A tryptophan on a helix, surrounded by lysines and arginines, marked the binding site on the target, a group II intron maturase-specific domain-containing protein from Paenibacillaceae. The binder was a helical minibinder of 94 residues.

Target sequence: MERLELTLHPTKTRIVGLWTGDEGFDFLGMHHRKTKAETSQGKVYYTTQQWLTKKAEERIRGVIKERLSPPSMRSRSFAEHVKWLNPKIQGWRNYYYTSYSQKRLAKLDWYMLQRLTRWYAKKRQRRKWMGSIAEVKYIASQYELKTLL

Starting binder: MKIMKELVEALEKEDYDKIFEVFNILKDKFVKKYGVDEDLAWDVLEWSLMNIDDNEDSPIYYALKMYNKKKDEEILEKFLEKLKKLKEEYKKSQ

Predicted complex (target, then binder):
Amino acid sequence: MERLELTLHPTKTRIVGLWTGDEGFDFLGMHHRKTKAETSQGKVYYTTQQWLTKKAEERIRGVIKERLSPPSMRSRSFAEHVKWLNPKIQGWRNYYYTSYSQKRLAKLDWYMLQRLTRWYAKKRQRRKWMGSIAEVKYIASQYELKTLL
Amino acid sequence: MKIMKELVEALEKEDYDKIFEVFNILKDKFVKKYGVDEDLAWDVLEWSLMNIDDNEDSPIYYALKMYNKKKDEEILEKFLEKLKKLKEEYKKSQ
């Protein structure tokens, strides 16, 4: 017998996706969506889903890109970038983390890894940056780079 | 090799390591077919992943919808055509 799912699993439960028939709404970088659900006894209730907006995702990607893409940043050490990023990562996680945002935050973590790896490869004068991913994952771990997820 | 099958399966599993491996191959094919700058080609591919809308112009959406309906090579060719078109939209948005 399922705990929270007392109304969802031991009997037939149906979630009716009816965000007013709509996509939900955006407020302060978060998307809010209500979903109709139904208990095994036929009782309708609403649950609220929240996750970061596309615009918020684009803004976060922009911050990372602007930090790591300029040629002038190649003189900075890996540790300097971690020191700069960690407070921002922590702030973004504190604001955007919900049980419904994990996939979007995971994509941003992979974006950050990609940008760090491209920066590192250019700093090391390597043409094919994909070959540096494992090394960058290791270095990031050693300098305790935070994650959004 | 069935590269579009690998892409779709990796997308369904949310296996980002595999997605980026496949993207590296797709980037090379995109560069080769259309002469696109390597960094721009990667940026366009990344952009296509981050804008997963139900849109007929989206390469990722197209691949997901056509995976079981067309041959891999046909899907790949159209995927690359859609990337070329998306590249122009990407450049305008920057």

All structures here were computed, and the effects on binding are estimates drawn from them, with no experimental test. The tryptophan was the target's W110, and the binder approached the site mainly with its second and third helices. Each variant carried one or more changes to the binder and was compared with the incumbent, the best design up to that point.

D17R replaced a helix 2 aspartate that lay against the target's W110 and formed a salt bridge with its K137. Predicted binding went down. The model could not place the variant reliably, perhaps because an arginine put positive charge beside the lysine that the aspartate had attracted.

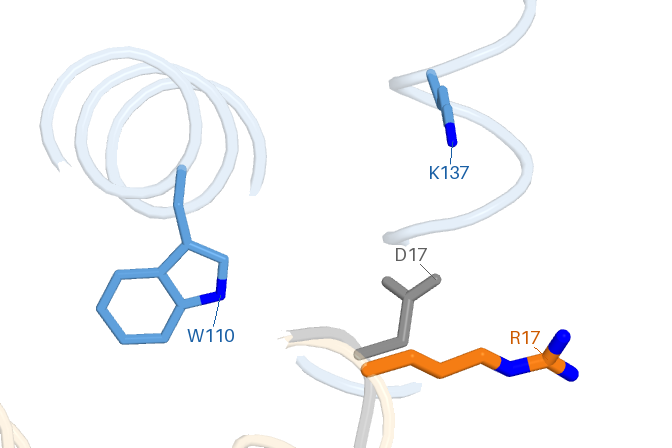
D17R beside the target's W110 and K137, with the old side chain in gray, the new one in orange and target residues in blue. Throughout, dashed lines are the polar contacts of just the one model drawn; the discussion ignores those that don't recur across predictions.

D43E+E46K altered two acids on helix 3. D43 had paired with the target's R115 and R118, while E46 had rested on its Y111 and hydrogen-bonded to its Q114. Built from the starting design, this variant was predicted to be much the weaker binder. No trustworthy pose emerged. A lysine near those arginines was the natural suspect, but this comparison could not separate the changes.

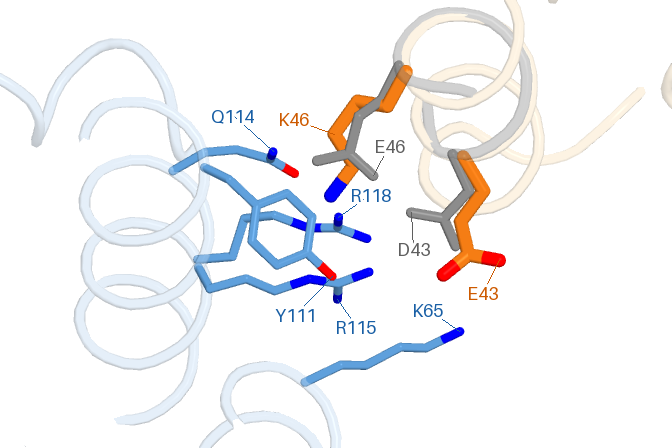
D43E+E46K laid onto the earlier design's pose, near the target's K65, Y111, Q114, R115 and R118.

M50F changed a helix 3 methionine that leaned on the target's R61 and K107. Introduced into the incumbent, it produced a predicted gain in binding and was carried forward. The phenylalanine kept both neighbors and also reached the target's W110 and Y111, suggesting that a broad ring filled this space better than a slender chain. Elsewhere, the binder's Y16 gained a backbone hydrogen bond with W110 and its E46 a salt bridge with R118, although its W42 lost touch with Q114.

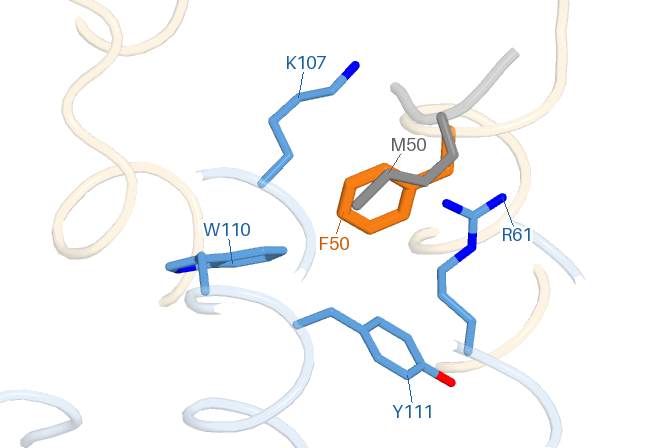
M50F among the target's R61, K107, W110 and Y111.

E46K, now alone, reversed the charge of a glutamate that hydrogen-bonded to the target's Q114 and paired with its R115 and R118. The substitution sharply reduced predicted affinity. The complex had no dependable arrangement, as might be expected when attraction to arginines turns into repulsion. This change could therefore have accounted for the earlier result with D43E+E46K.

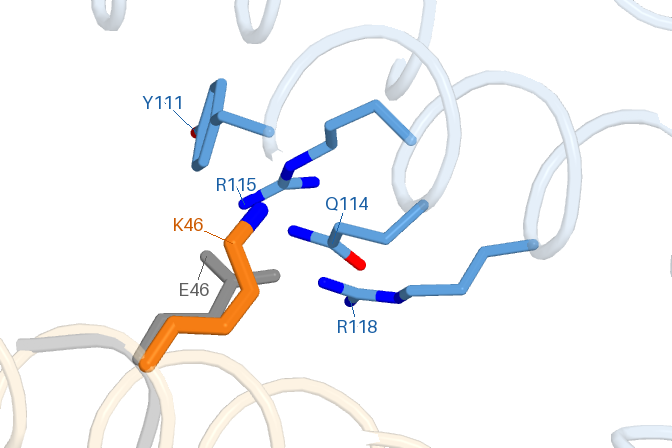
E46K laid onto the earlier design's pose, facing the target's Y111, Q114, R115 and R118.

F50V shrank the side chain that sat among the target's R61, K107, W110 and Y111. The prediction was a far worse binder. Valine reached only R61, and the binder also lost the Y16 backbone hydrogen bond and the salt bridges from E46. Hydrophobicity alone was apparently insufficient here: the position seemed to need size and reach as well.

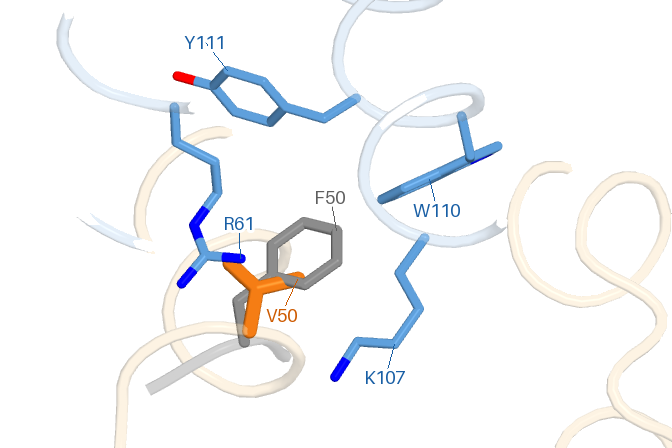
F50V with the target's R61, K107, W110 and Y111.

D43E, by itself, lengthened an acid that by now paired with the target's K65, R115 and R118. Modeled binding went up, and this variant became the incumbent. Glutamate kept the same partners, while on helix 2, Y16, I19 and F20 picked up the target's A106, W110 and L113, respectively. The Y16 backbone hydrogen bond and the salt bridges from the binder's D39 disappeared. The extra methylene may have let the binder settle differently without giving up its charge pairing at position 43.

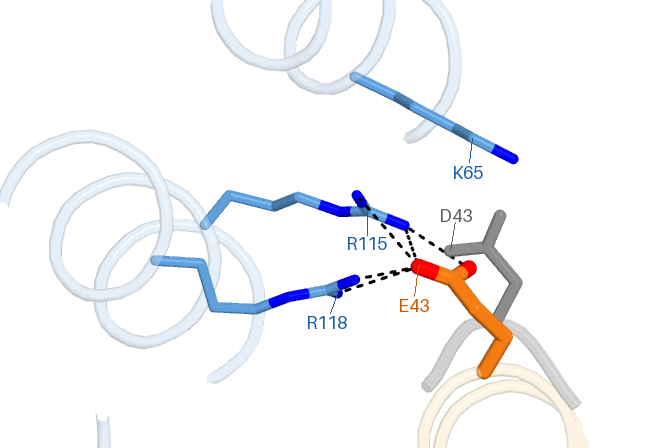
D43E beside the target's K65, R115 and R118.

D17Q+D39L removed two negative charges. D17 had paired with the target's K137, whereas D39, on helix 3, no longer had a consistent partner. Relative to the incumbent, the variant was expected to bind far more weakly. Its placement was uncertain. Losing the K137 salt bridge would fit the D17R result, but D39 might also have helped through longer-range attraction to this basic surface.

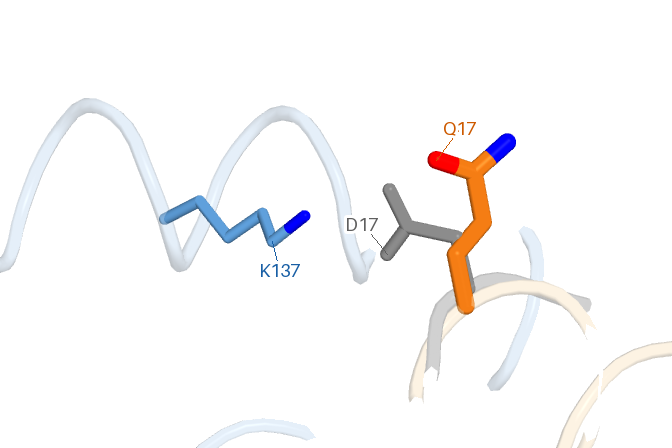
D17Q laid onto the earlier design's pose, near the target's K137.

W42F trimmed a helix 3 tryptophan that touched the target's W110, W129 and M130 and hydrogen-bonded to its Q114. Placed in the incumbent, it produced a large loss in predicted binding. The model found no convincing way to seat the variant. Phenylalanine has a smaller ring and lacks the indole NH, so reduced surface or lost hydrogen bonding could have been responsible.

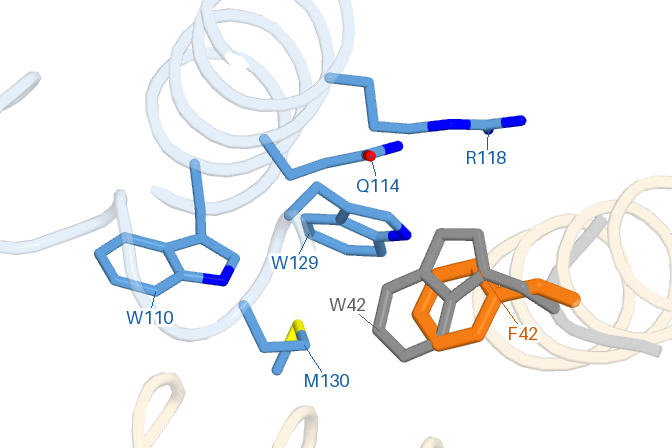
W42F amid the target's W110, Q114, R118, W129 and M130.

N24S+L64V shortened a helix 2 asparagine that met the target's M130, along with a helix 4 leucine that made no lasting contact with the target. The pair greatly reduced computed affinity. No reliable pose was available to show why. Valine favors helices less than leucine and might have unsettled the binder's own fold, but neither change was isolated.

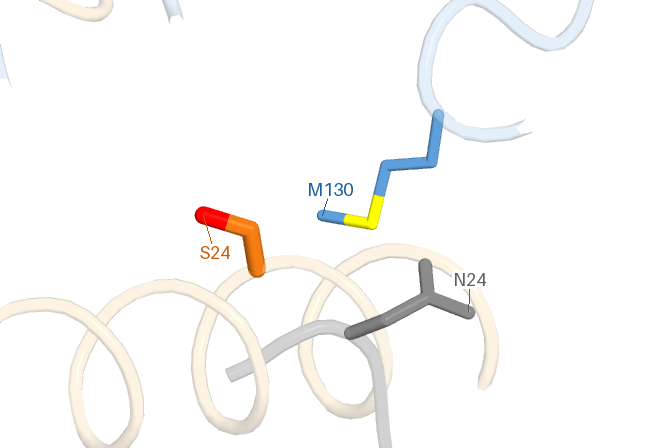
N24S laid onto the earlier design's pose, next to the target's M130.

E14D shortened a loop glutamate that lay along the target's K103. The result was a much worse binder in the model. Aspartate did form a salt bridge with K103, but the binder's Y16, I19 and F20 lost their respective contacts with A106, W110 and L113. The shorter side chain may have drawn the loop into a position that cost helix 2 more packing than the charge pair was worth.

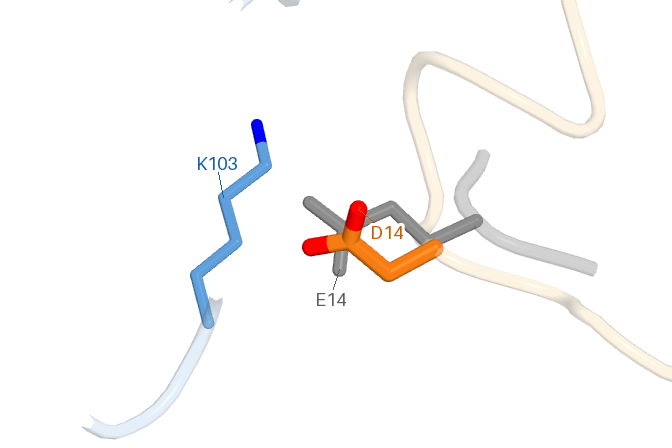
E14D beside the target's K103.

N24S+L49F combined the serine change with a larger side chain on helix 3. N24 had touched the target's M130, while L49 had nestled against its K107 and W110 and made a backbone hydrogen bond with K107. Predicted binding rose, and both changes entered the incumbent. S24 had no regular partner, and F49 kept the leucine's contacts. The binder regained the Y16 backbone hydrogen bond, and its D17 reached the target's I133. Its F20 moved from W110 and L113 to T117, while its E14 stopped resting on K103. A ring against W110 was a plausible source of the gain, though the credit belonged to the pair. Serine at 24 was evidently tolerable here, which cast more suspicion on L64V.

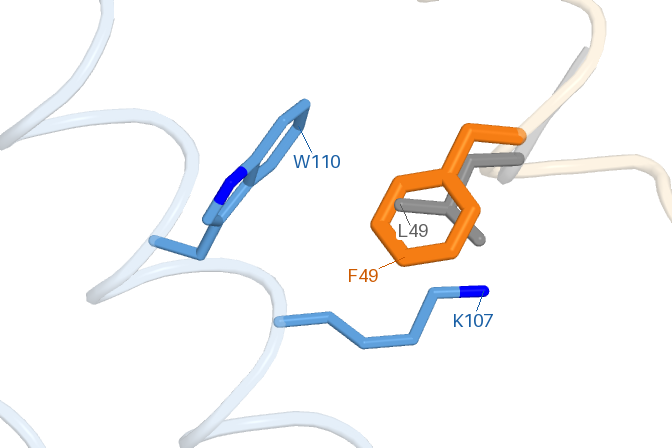
L49F against the target's K107 and W110.

E46I+N51M exchanged two polar residues for hydrophobic ones. E46 had engaged the target's Y111, Q114, R115 and R118, and N51, in the loop after helix 3, had hydrogen-bonded to its K54. Of variant and incumbent, the variant was by far the weaker predicted binder. It could not be positioned with confidence. Isoleucine offered the arginines no opposite charge, a likely cost given the E46K result, although losing the asparagine's hydrogen bond may also have mattered.

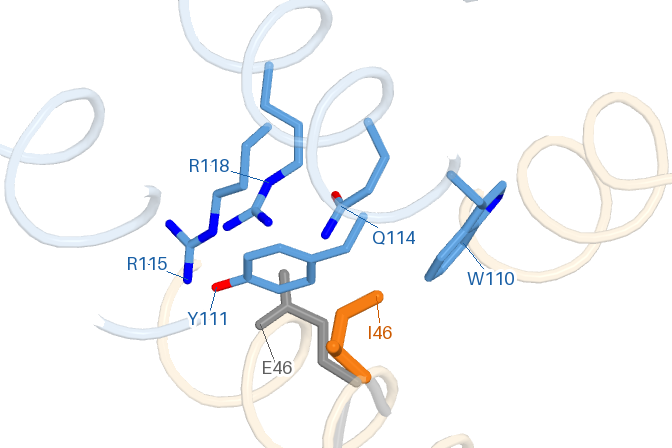
E46I laid onto the earlier design's pose, near the target's W110, Y111, Q114, R115 and R118.

Y16E+W42F altered an aromatic residue on each binding helix. Y16 had covered the target's A106, K107 and W110, with a backbone hydrogen bond to the tryptophan, and W42 now lay against R118. Together the changes produced a steep loss in modeled binding. The pose was unresolved. Glutamate probably replaced the tyrosine's packing poorly despite the basic surroundings, but W42F had already been costly alone, so the effect of Y16E stayed unknown.

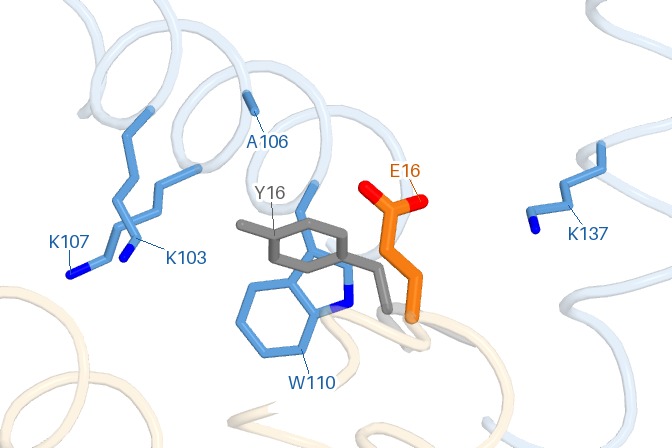
Y16E with the target's K103, A106, K107, W110 and K137.

W42F+I75V changed the tryptophan resting on the target's R118 and a helix 5 isoleucine with no persistent target contact. These substitutions strongly reduced predicted affinity. F42 lay against the target's W129 and M130 instead, and V75 stayed clear of the interface. The binder's E14, F20 and S24 picked up K103, W110 and M130, respectively, while D17 left I133, F20 left T117 and E43 no longer leaned on K65. The interface seemed to have shifted to a less favorable fit.

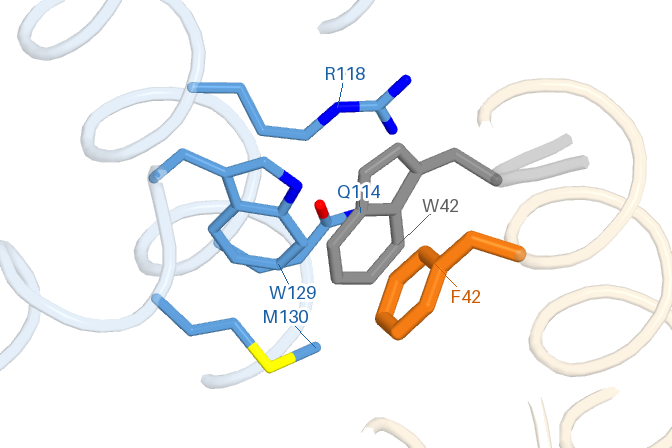
W42F from the W42F+I75V variant, with the target's Q114, R118, W129 and M130.

W42F was then made alone in the same incumbent, again replacing the tryptophan on the target's R118. It gave a far worse binder by prediction, so I75V was not needed for a large loss. F42 touched the target's Q114, R118 and W129, and the binder's E43 gained a salt bridge with R118, yet the same packing against I133, T117 and K65 vanished. Since W42 had no hydrogen bond to lose in this incumbent, the size and shape of its ring seemed the better explanation.

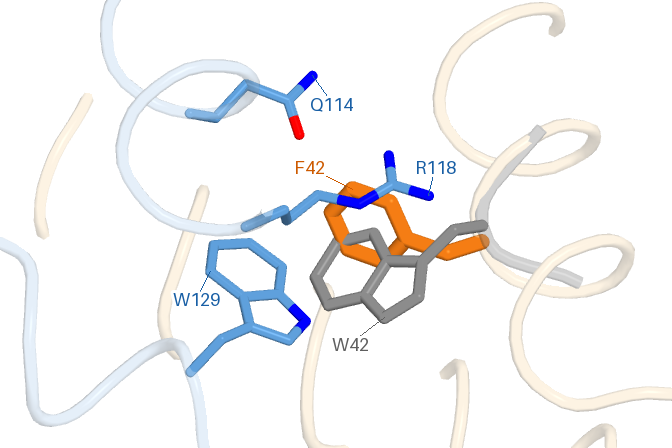
W42F with the old binder laid onto the new pose, beside the target's Q114, R118 and W129.

Y16M+F50L replaced two rings with aliphatic chains. Y16 had contacted the target's A106, K107 and W110, and F50 its R61, K107, L108 and Y111. Computed binding fell a long way. The model gave no credible pose. The result agreed with the preference for a ring at 50 suggested by methionine and valine, but the loss could not be divided between the positions.

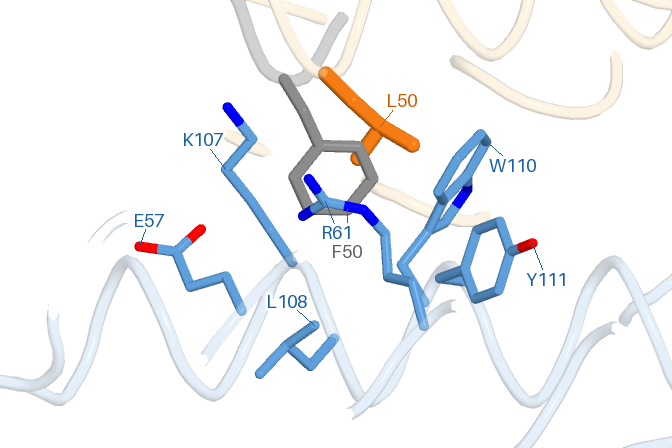
F50L near the target's E57, R61, K107, L108, W110 and Y111.

I19Y enlarged a helix 2 isoleucine that touched the target's W110. Against the incumbent, this variant was predicted to be much the weaker binder. Tyrosine still met W110, but the binder's D17 lost I133 and its F50 lost L108. Crowding may have nudged the helices out of place, though these modest contact changes did not fully explain so large a drop.

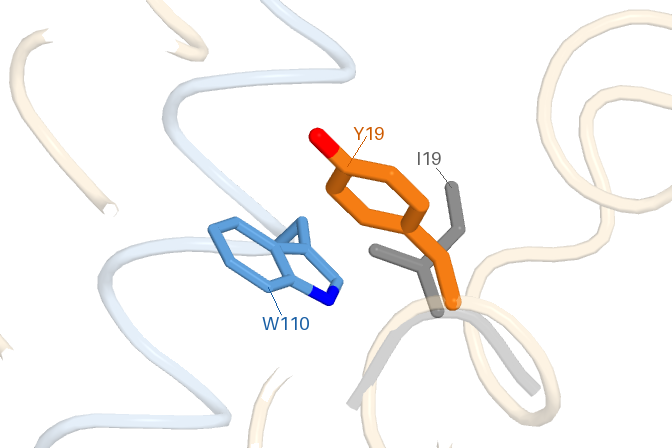
I19Y against the target's W110.

The best design overall thus carried N24S+D43E+L49F+M50F. It was predicted to bind far better than the starting design, with a confidently modeled interface.

Final binder: MKIMKELVEALEKEDYDKIFEVFSILKDKFVKKYGVDEDLAWEVLEWSFFNIDDNEDSPIYYALKMYNKKKDEEILEKFLEKLKKLKEEYKKSQ

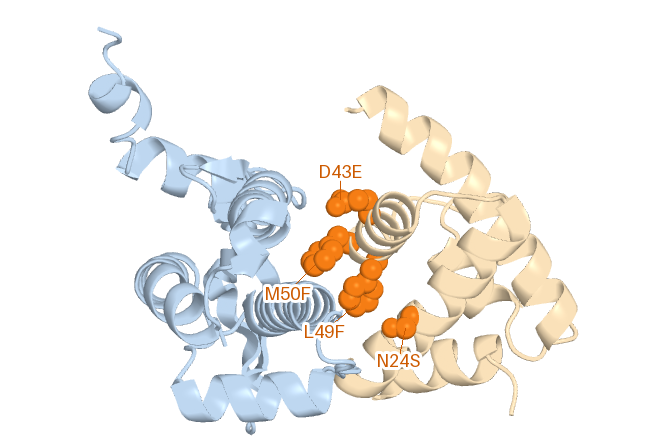
The whole final complex, with the target in pale blue, the binder in pale orange and side chains that differ from the start as orange spheres.

For this target, the predictions favored a hydrophobic center bordered by acids. The binder's Y16, I19, F23 and F49 gathered around the target's W110, with F20 nearby on Q114, T117 and I133, although of these positions only 19 was changed alone. The clearest preferences were for phenylalanine at 50, among the target's R61, K107, L108 and Y111, and tryptophan at 42, against its R118. Around that center, the models favored glutamate at 46 for the target's Q114, R115 and R118, glutamate over aspartate at 43 for K65 and R115, glutamate at 14 beside K103, and aspartate at 17 for K137. They argued against positive charge at 17 or 46, smaller side chains at 14, 42 or 50, and a bulky tyrosine at 19.